Designing a minibinder against a 14-3-3 domain-containing protein

The target is a 14-3-3 domain-containing protein from Euteleostomi.

Target sequence: MDKSELVQKAKLAEQAERYDDMAAAMKAVTEGDVELSNEERNLLSVAYKNVVGARRSSWRVVSTTTRNCGFMDLSVLQNLTTNIL

Starting binder sequence: SPELVREIEEVIEEIENLVYEIVRIDPKRYRIYELLAAIEDYAERIDEDDEELQAKFLSYLRRVRRRLRKILKEVLQ

Here is the predicted structure of the unmutated complex.
């Protein structure tokens, strides 16, 4: 999918309030391009700020089953930190 | 431990503010938001009664905060 189609996909996802989809589209734009336009930078920022904000409401309630099955070990979190920072 | 939980929440808030500022200045670092989301998910799932794990997590958070402060200083230059 070329950059133009990814940006349009991100805009449609924003309108649908599907911020996970929006973030995925803008991640793909960033990975394929060294420089981002001001519009692309704004779309990226909006997408990720909403992903972080929505997490509190959707993911806040954690069942014991979810904790046992999907709980991230601290060492995995530390490895992620090394890869990102 | 209520005290450790409070300290964890305070450091996470500082981390959130640092992440927002860093990515505002340098959007190519957007993946730091992915780290923030993982940190918040971990914090919501950690056992309030597991003080040993809480202390290890707080130590980790303080290291992340220190690294983010360094990054912010670098992007401001």
């Amino acid at each position: 999918m070329d950059k133009s189609e990814l940006v349009q996909k991100a805009k449609l996802a924003e309108q649908a309030e599907r911020y996970d989809d929006m973030a995925a589209a803008m991640k793909a734009v960033t990975e394929g391009d060294v420089e981002l336009s001001n519009e692309e930078r704004n779309l990226l920022s909006v997408a990720y700020k909403n992903v972080v904000g929505a997490r509190r409401s959707s993911w806040r309630v954690v069942s014991t089953t979810t904790r046992n099955c999907g709980f991230m070990d601290l060492s995995v979190l530390q490895n992620l930190t090394t890869n990102i920072l | 431990s209520p005290e450790l939980v409070r300290e964890i929440e305070e450091v996470i808030e500082e981390i959130e503010n640092l992440v927002y500022e860093i990515v505002r200045i340098d959007p190519k670092r957007y993946r730091i938001y992915e780290l923030l989301a993982a940190i918040e998910d971990y914090a919501e799932r950690i056992d309030e009664d597991d003080e040993e794990l809480q202390a290890k997590f707080l130590s980790y958070l303080r290291r992340v905060r220190r690294r983010l402060r360094k990054i912010l200083k670098e992007v401001l230059q």

Every structure and outcome here is computed, so each verdict reflects how a predicted interface is rated and nothing is measured at the bench.

Our first trial is Y42→W, in the binder's second helix, and it is predicted to leave binding essentially unchanged. The tyrosine lies against target F71, M72, L74 and L77. Tryptophan keeps those neighbors and adds a hydrogen bond to the backbone of M72. Either ring seems able to cover this greasy patch, and the extra bond brings no clear benefit. The starting design remains the incumbent, the best so far, on which the next mutation is made.

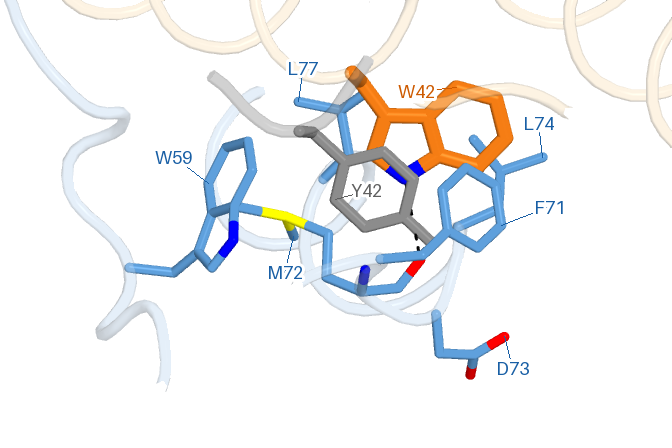
Y42→W near target F71, M72, L74 and L77, with the old side chain in gray, the new one in orange and target residues in blue. These views use one predicted model apiece and draw its polar contacts as dashes; some don't hold up in repeat predictions, and the text doesn't count them.

Trial 2 is E40→Y, on the same helix, and it is predicted to boost binding greatly. The glutamate only grazes target V52 and R56, whereas tyrosine settles against R55, R56 and W59. Binder E9, I12 and A43 also come into contact with W59. An aromatic ring can lie along arginine side chains and nestle against a tryptophan, so it plausibly draws an underused part of the target into the interface. The Y40 design becomes the incumbent.

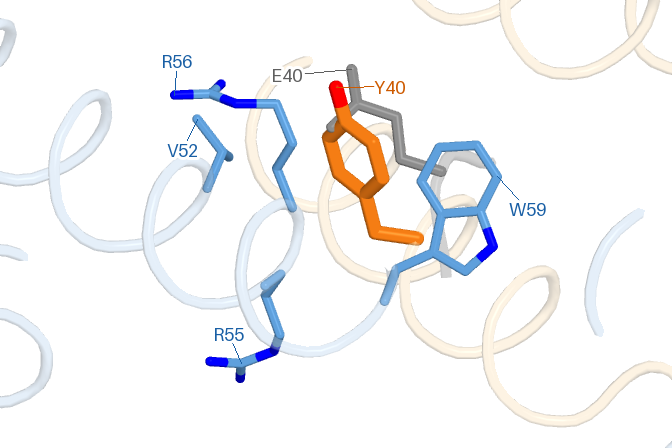
E40→Y with target V52, R55, R56 and W59.

In trial 3, A43→L, one turn along that helix, is predicted to diminish binding. Alanine touches target W59, and its backbone forms a hydrogen bond with that residue. Leucine still touches W59, but the bond disappears, as does the contact between binder I12 and W59. New contacts with target R55 and V52 do not compensate. The larger side chain probably crowds the tryptophan, and we keep alanine.

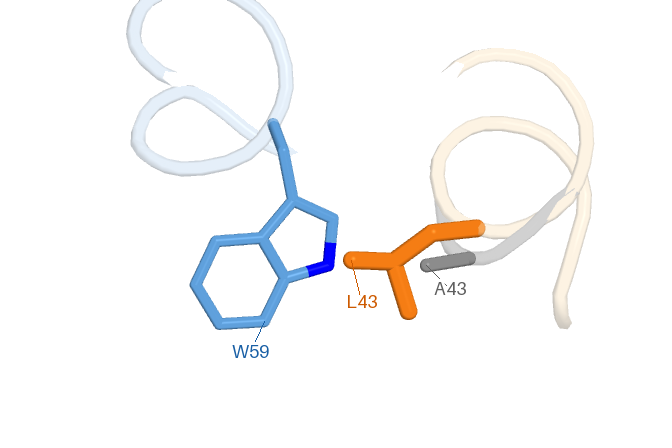
A43→L beside target W59.

Trial 4 makes E34→Q in the second helix, and predicted binding diminishes sharply. Glutamate forms a salt bridge with target K27 and a hydrogen bond with target Y48, but glutamine only brushes them. Binder Y30 and E44 also lose contacts, with target E31 and S58 respectively. Because glutamine is nearly the same size but neutral, the negative charge looks important here. E34 stays.

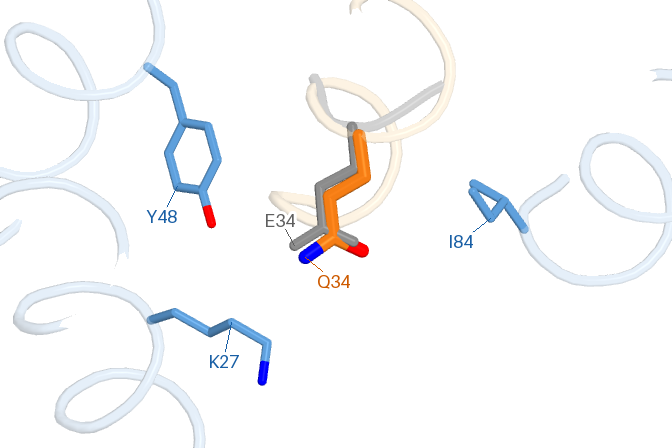
E34→Q with target K27, Y48 and I84.

For trial 5 we have Y40→H, which is predicted to diminish binding by a wide margin. Where tyrosine meets target R55, R56 and W59, histidine meets V52 and R56. Binder E44 also loses its hold on target S58. The smaller, more polar ring apparently cannot span the surface from the arginines to the tryptophan, so aromatic character alone may be insufficient. The incumbent keeps Y40.

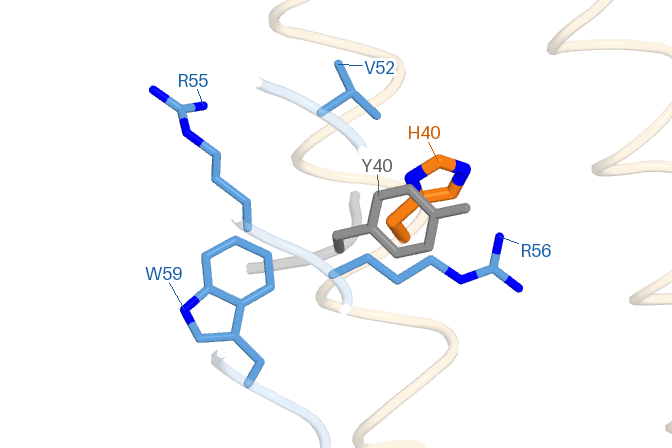
Y40→H among target V52, R55, R56 and W59.

With Y33→G in trial 6, the prediction is for greatly diminished binding. This second-helix tyrosine rests against target Y48, K49 and V52. The glycine variant cannot be placed on the target with confidence, so we have no dependable new contacts to compare. Removing the ring takes away a broad contact surface, and glycine may also loosen the helix. The mutation is dropped.

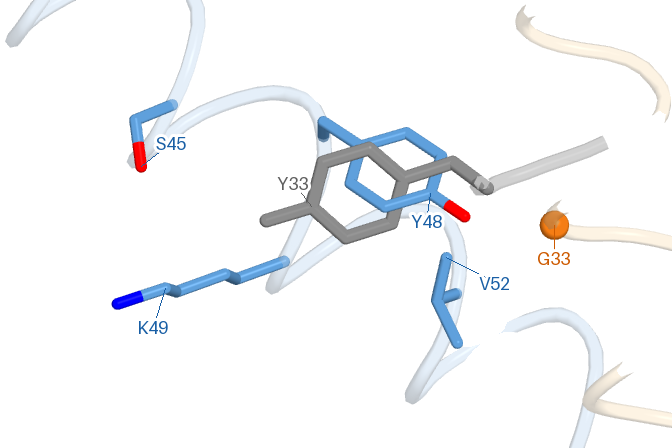
Y33→G near target S45, Y48, K49 and V52.

Trial 7, E34→D, is predicted to diminish binding. The salt bridge to target K27 and the hydrogen bond to target Y48 both go, leaving aspartate in faint contact with Y48, L80 and I84. A few hydrophobic contacts appear elsewhere without making up the loss. Aspartate has the charge but is one carbon shorter. Taken with the glutamine result, this suggests that the site needs both charge and reach, and we retain glutamate.

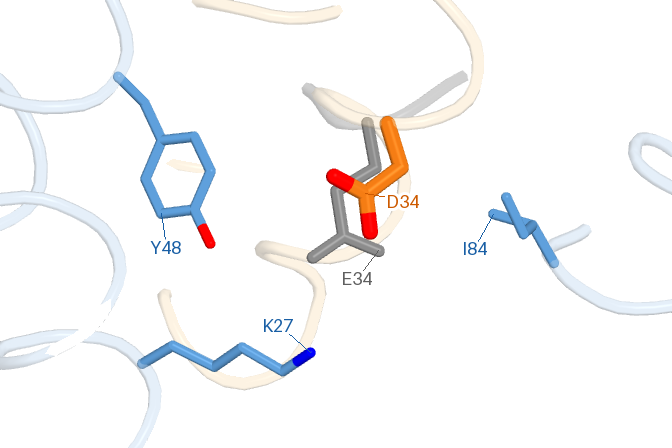
E34→D with target K27, Y48 and I84.

Trial 8 moves to the binder's first helix with I12→V, and predicted binding holds steady. Both isoleucine and valine touch target W59, and with valine present, binder I8 joins them. The edge of this hydrophobic cluster seems to tolerate losing a methyl group. With no clear gain, the incumbent stands.

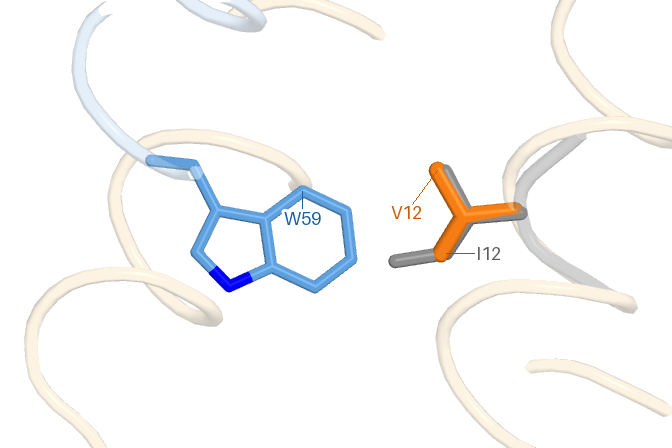
I12→V next to target W59.

Back in the second helix, trial 9 is L35→S, predicted to diminish binding severely. Leucine sits among target L80, T81, I84 and L85, and serine retains only T81. The losses spread: binder Y30 leaves target L44, binder R31 leaves target I84, and the salt bridge from binder E34 to target K27 breaks. A small polar side chain probably leaves this oily hollow unfilled and unsettles its surroundings. Leucine stays.

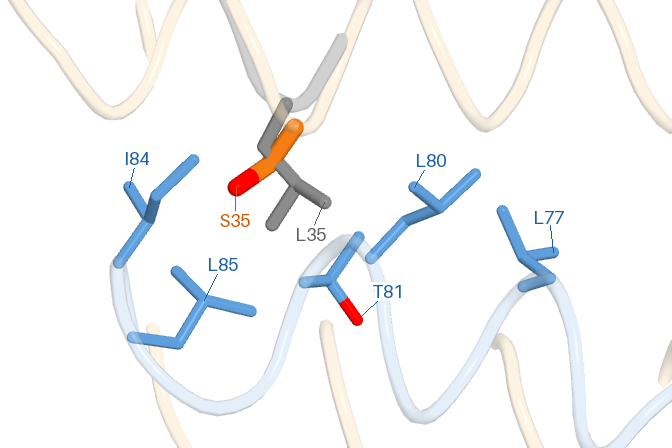
L35→S with target L77, L80, T81, I84 and L85.

Diminished binding is the prediction for trial 10, E44→L, toward the end of the second helix. Glutamate hydrogen-bonds to target S58 and lies against S58, W59 and V62. Leucine touches only V62, and farther away binder R67 loses its hydrogen bond to the backbone of target L85. A bulky nonpolar group may sit poorly at this partly polar spot, although the contacts do not establish the cause. We do not carry it forward.

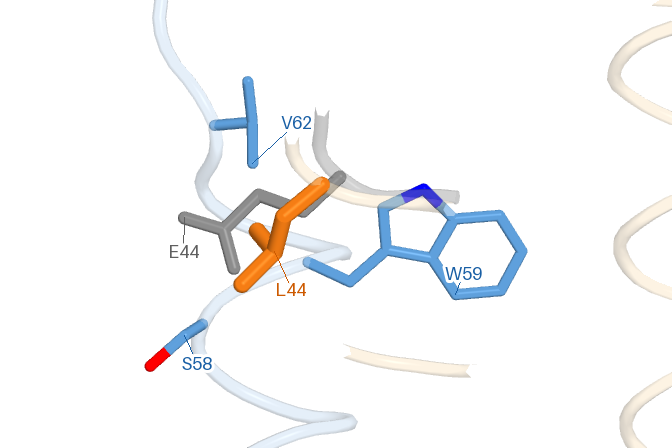
E44→L beside target S58, W59 and V62.

Trial 11 takes us to the third helix, where R63→N is predicted to make no appreciable difference to binding. Arginine only skims target Q78, and asparagine finds no consistent partner, so the position seems peripheral. The bond from binder R67 to target L85 vanishes here too, which suggests that its loss alone does not explain the previous result. The incumbent is unchanged.

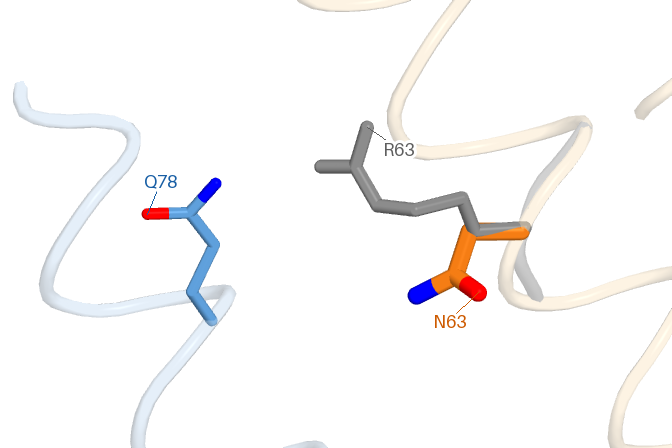
R63→N near target Q78.

In trial 12, R45→S, at the end of the second helix, is predicted to boost binding. Arginine leans on target M72, while serine makes only glancing contact with N68 and C69. Elsewhere, binder I8 gains target W59 and binder I71 loses target L85. These contacts do not readily explain the gain. Perhaps removing a long, charged side chain lets the binder settle more comfortably beside this target loop. The new incumbent carries Y40 and S45.

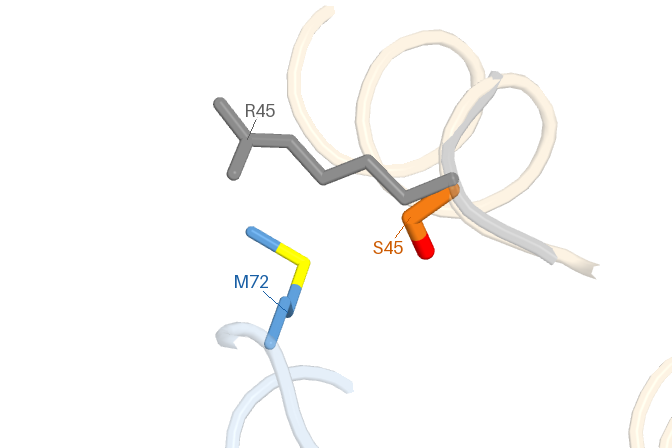
R45→S beside target M72.

Trial 13 is E44→S, with predicted binding staying level. Serine gives up glutamate's hydrogen bond to target S58 and its contacts with S58 and V62, keeping only W59, while binder I71 regains target L85. That hydrogen bond therefore looks dispensable, at least in this incumbent. There is no clear advantage either, so E44 remains.

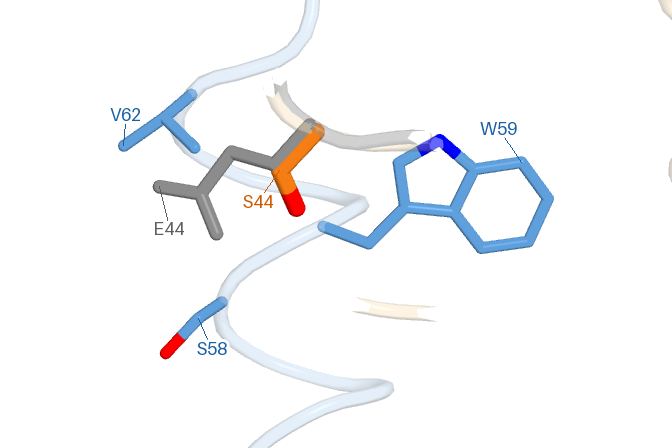
E44→S with target S58, W59 and V62.

For E44→T in trial 14, the predicted effect on binding is negligible. Threonine replaces glutamate's hydrogen bond and close contacts with only light touches on target S58, W59, V62 and R67. Across the variants at this position, polar side chains are tolerated and leucine fares less well, though leucine was tried on an earlier incumbent. Polarity may matter more here than any particular contact. Again we keep glutamate.

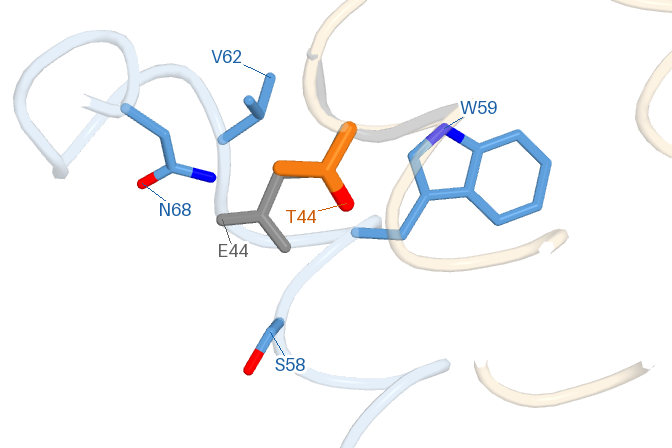
E44→T near target S58, W59, V62 and N68.

Trial 15 removes a single hydroxyl group with Y33→F, and this is predicted to diminish binding. Both rings rest on target Y48, and the variant even adds contacts, from binder E48 to target S63 and from binder I71 to target L85. No hydrogen bond is seen to break, so the contacts leave the decline unexplained. Considering glycine as well, both the ring and its polar tip appear to contribute. Tyrosine is retained.

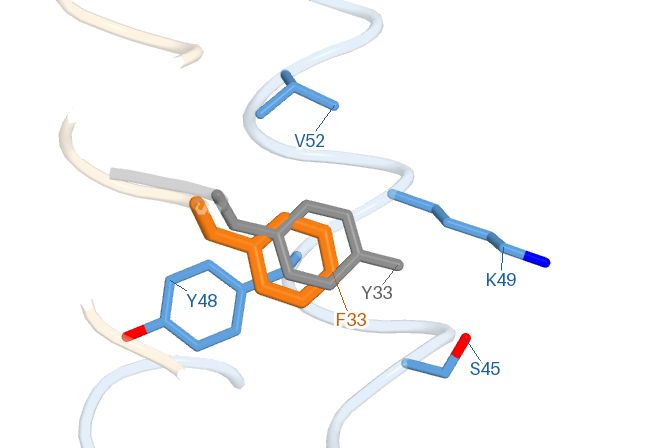
Y33→F with target S45, Y48, K49 and V52.

In trial 16, L35→I is predicted to diminish binding. Isoleucine keeps leucine's contacts with target T81, I84 and L85 but misses L80. Binder E34 loses its hydrogen bond to target Y48, and binder I8 parts from target W59. The two side chains are equal in size, so the likely issue is shape: isoleucine branches closer to the backbone and may not reach as well into the hollow. The incumbent stands.

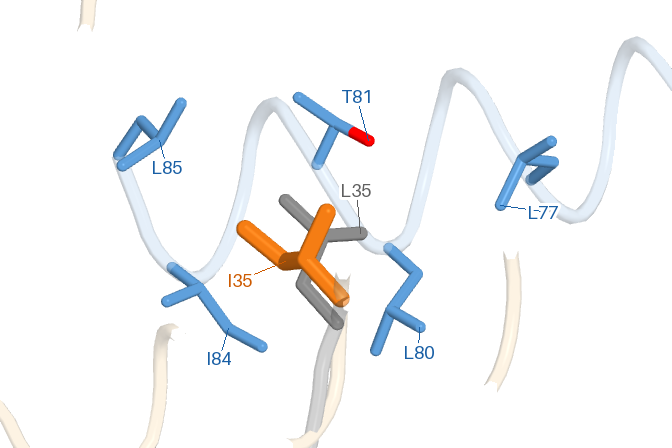
L35→I among target L77, L80, T81, I84 and L85.

Trial 17 is L35→F, and binding is predicted to diminish steeply. Phenylalanine touches target L80, T81, I84 and L85, just as leucine does. Nearby, though, binder Y60 loses its close contact with target T81 and gains a hydrogen bond to the backbone of L77. The ring may be too bulky, forcing its neighbors to shift, which shows how the same partners can conceal a poorer fit. We keep leucine.

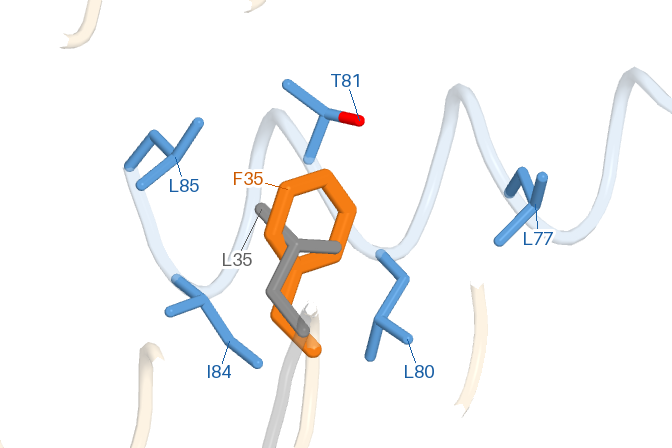
L35→F among target L77, L80, T81, I84 and L85.

Trial 18 is R24→W, near the end of the first helix, and it is predicted to boost binding. The arginine hardly reaches target R41. Tryptophan lies against target R41 and S45, a backbone hydrogen bond forms with R41, and binder I71 regains target L85. Replacing a positive charge beside another positive charge with a broad ring plausibly turns repulsion into useful contact. This design becomes the incumbent.

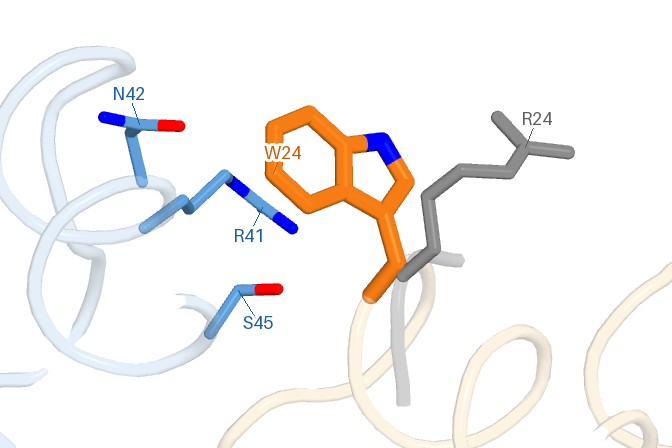
R24→W with target R41, N42 and S45.

The best design overall thus carries E40→Y, R45→S and R24→W. It is predicted to bind far better than the starting design, and its modelled interface is a confident one.

Final binder sequence: SPELVREIEEVIEEIENLVYEIVWIDPKRYRIYELLAAIYDYAESIDEDDEELQAKFLSYLRRVRRRLRKILKEVLQ

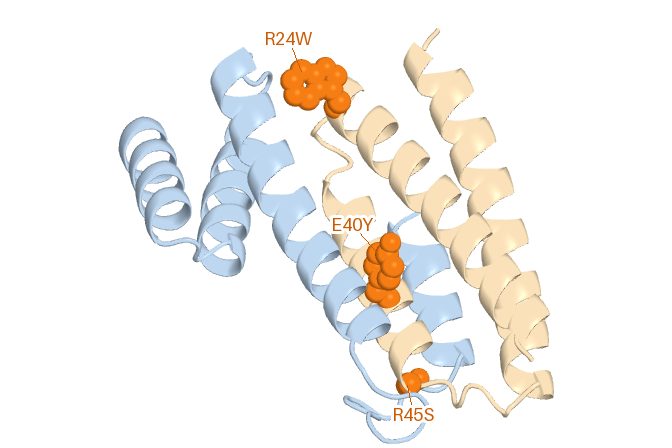
The whole final complex, with the target in pale blue, the binder in pale orange and the side chains that differ from the start as orange spheres.

So what does this target want? The predictions favor a binder whose second helix carries the core of the interface, with closely matched side chains: tyrosine at 33 against target Y48 and V52, glutamate at 34 reaching target K27 and Y48, leucine at 35 among target L80, T81, I84 and L85, and tyrosine at 40 across target R55, R56 and W59. Around that core, they favor tryptophan at binder position 24 beside target R41, a small alanine at 43 beside target W59, and serine over arginine at 45.

They allow some freedom elsewhere on the binder: tyrosine or tryptophan at 42, isoleucine or valine at 12, a polar residue at 44, and arginine or asparagine at 63. They disfavor leucine at 43 or 44, histidine at 40, stripping the ring or hydroxyl from 33, neutralizing or shortening 34, and making 35 smaller, bulkier or differently branched. Above all, the predictions favor preserving the fit of the core while bringing broad aromatic side chains to the target's underused arginine and tryptophan surfaces.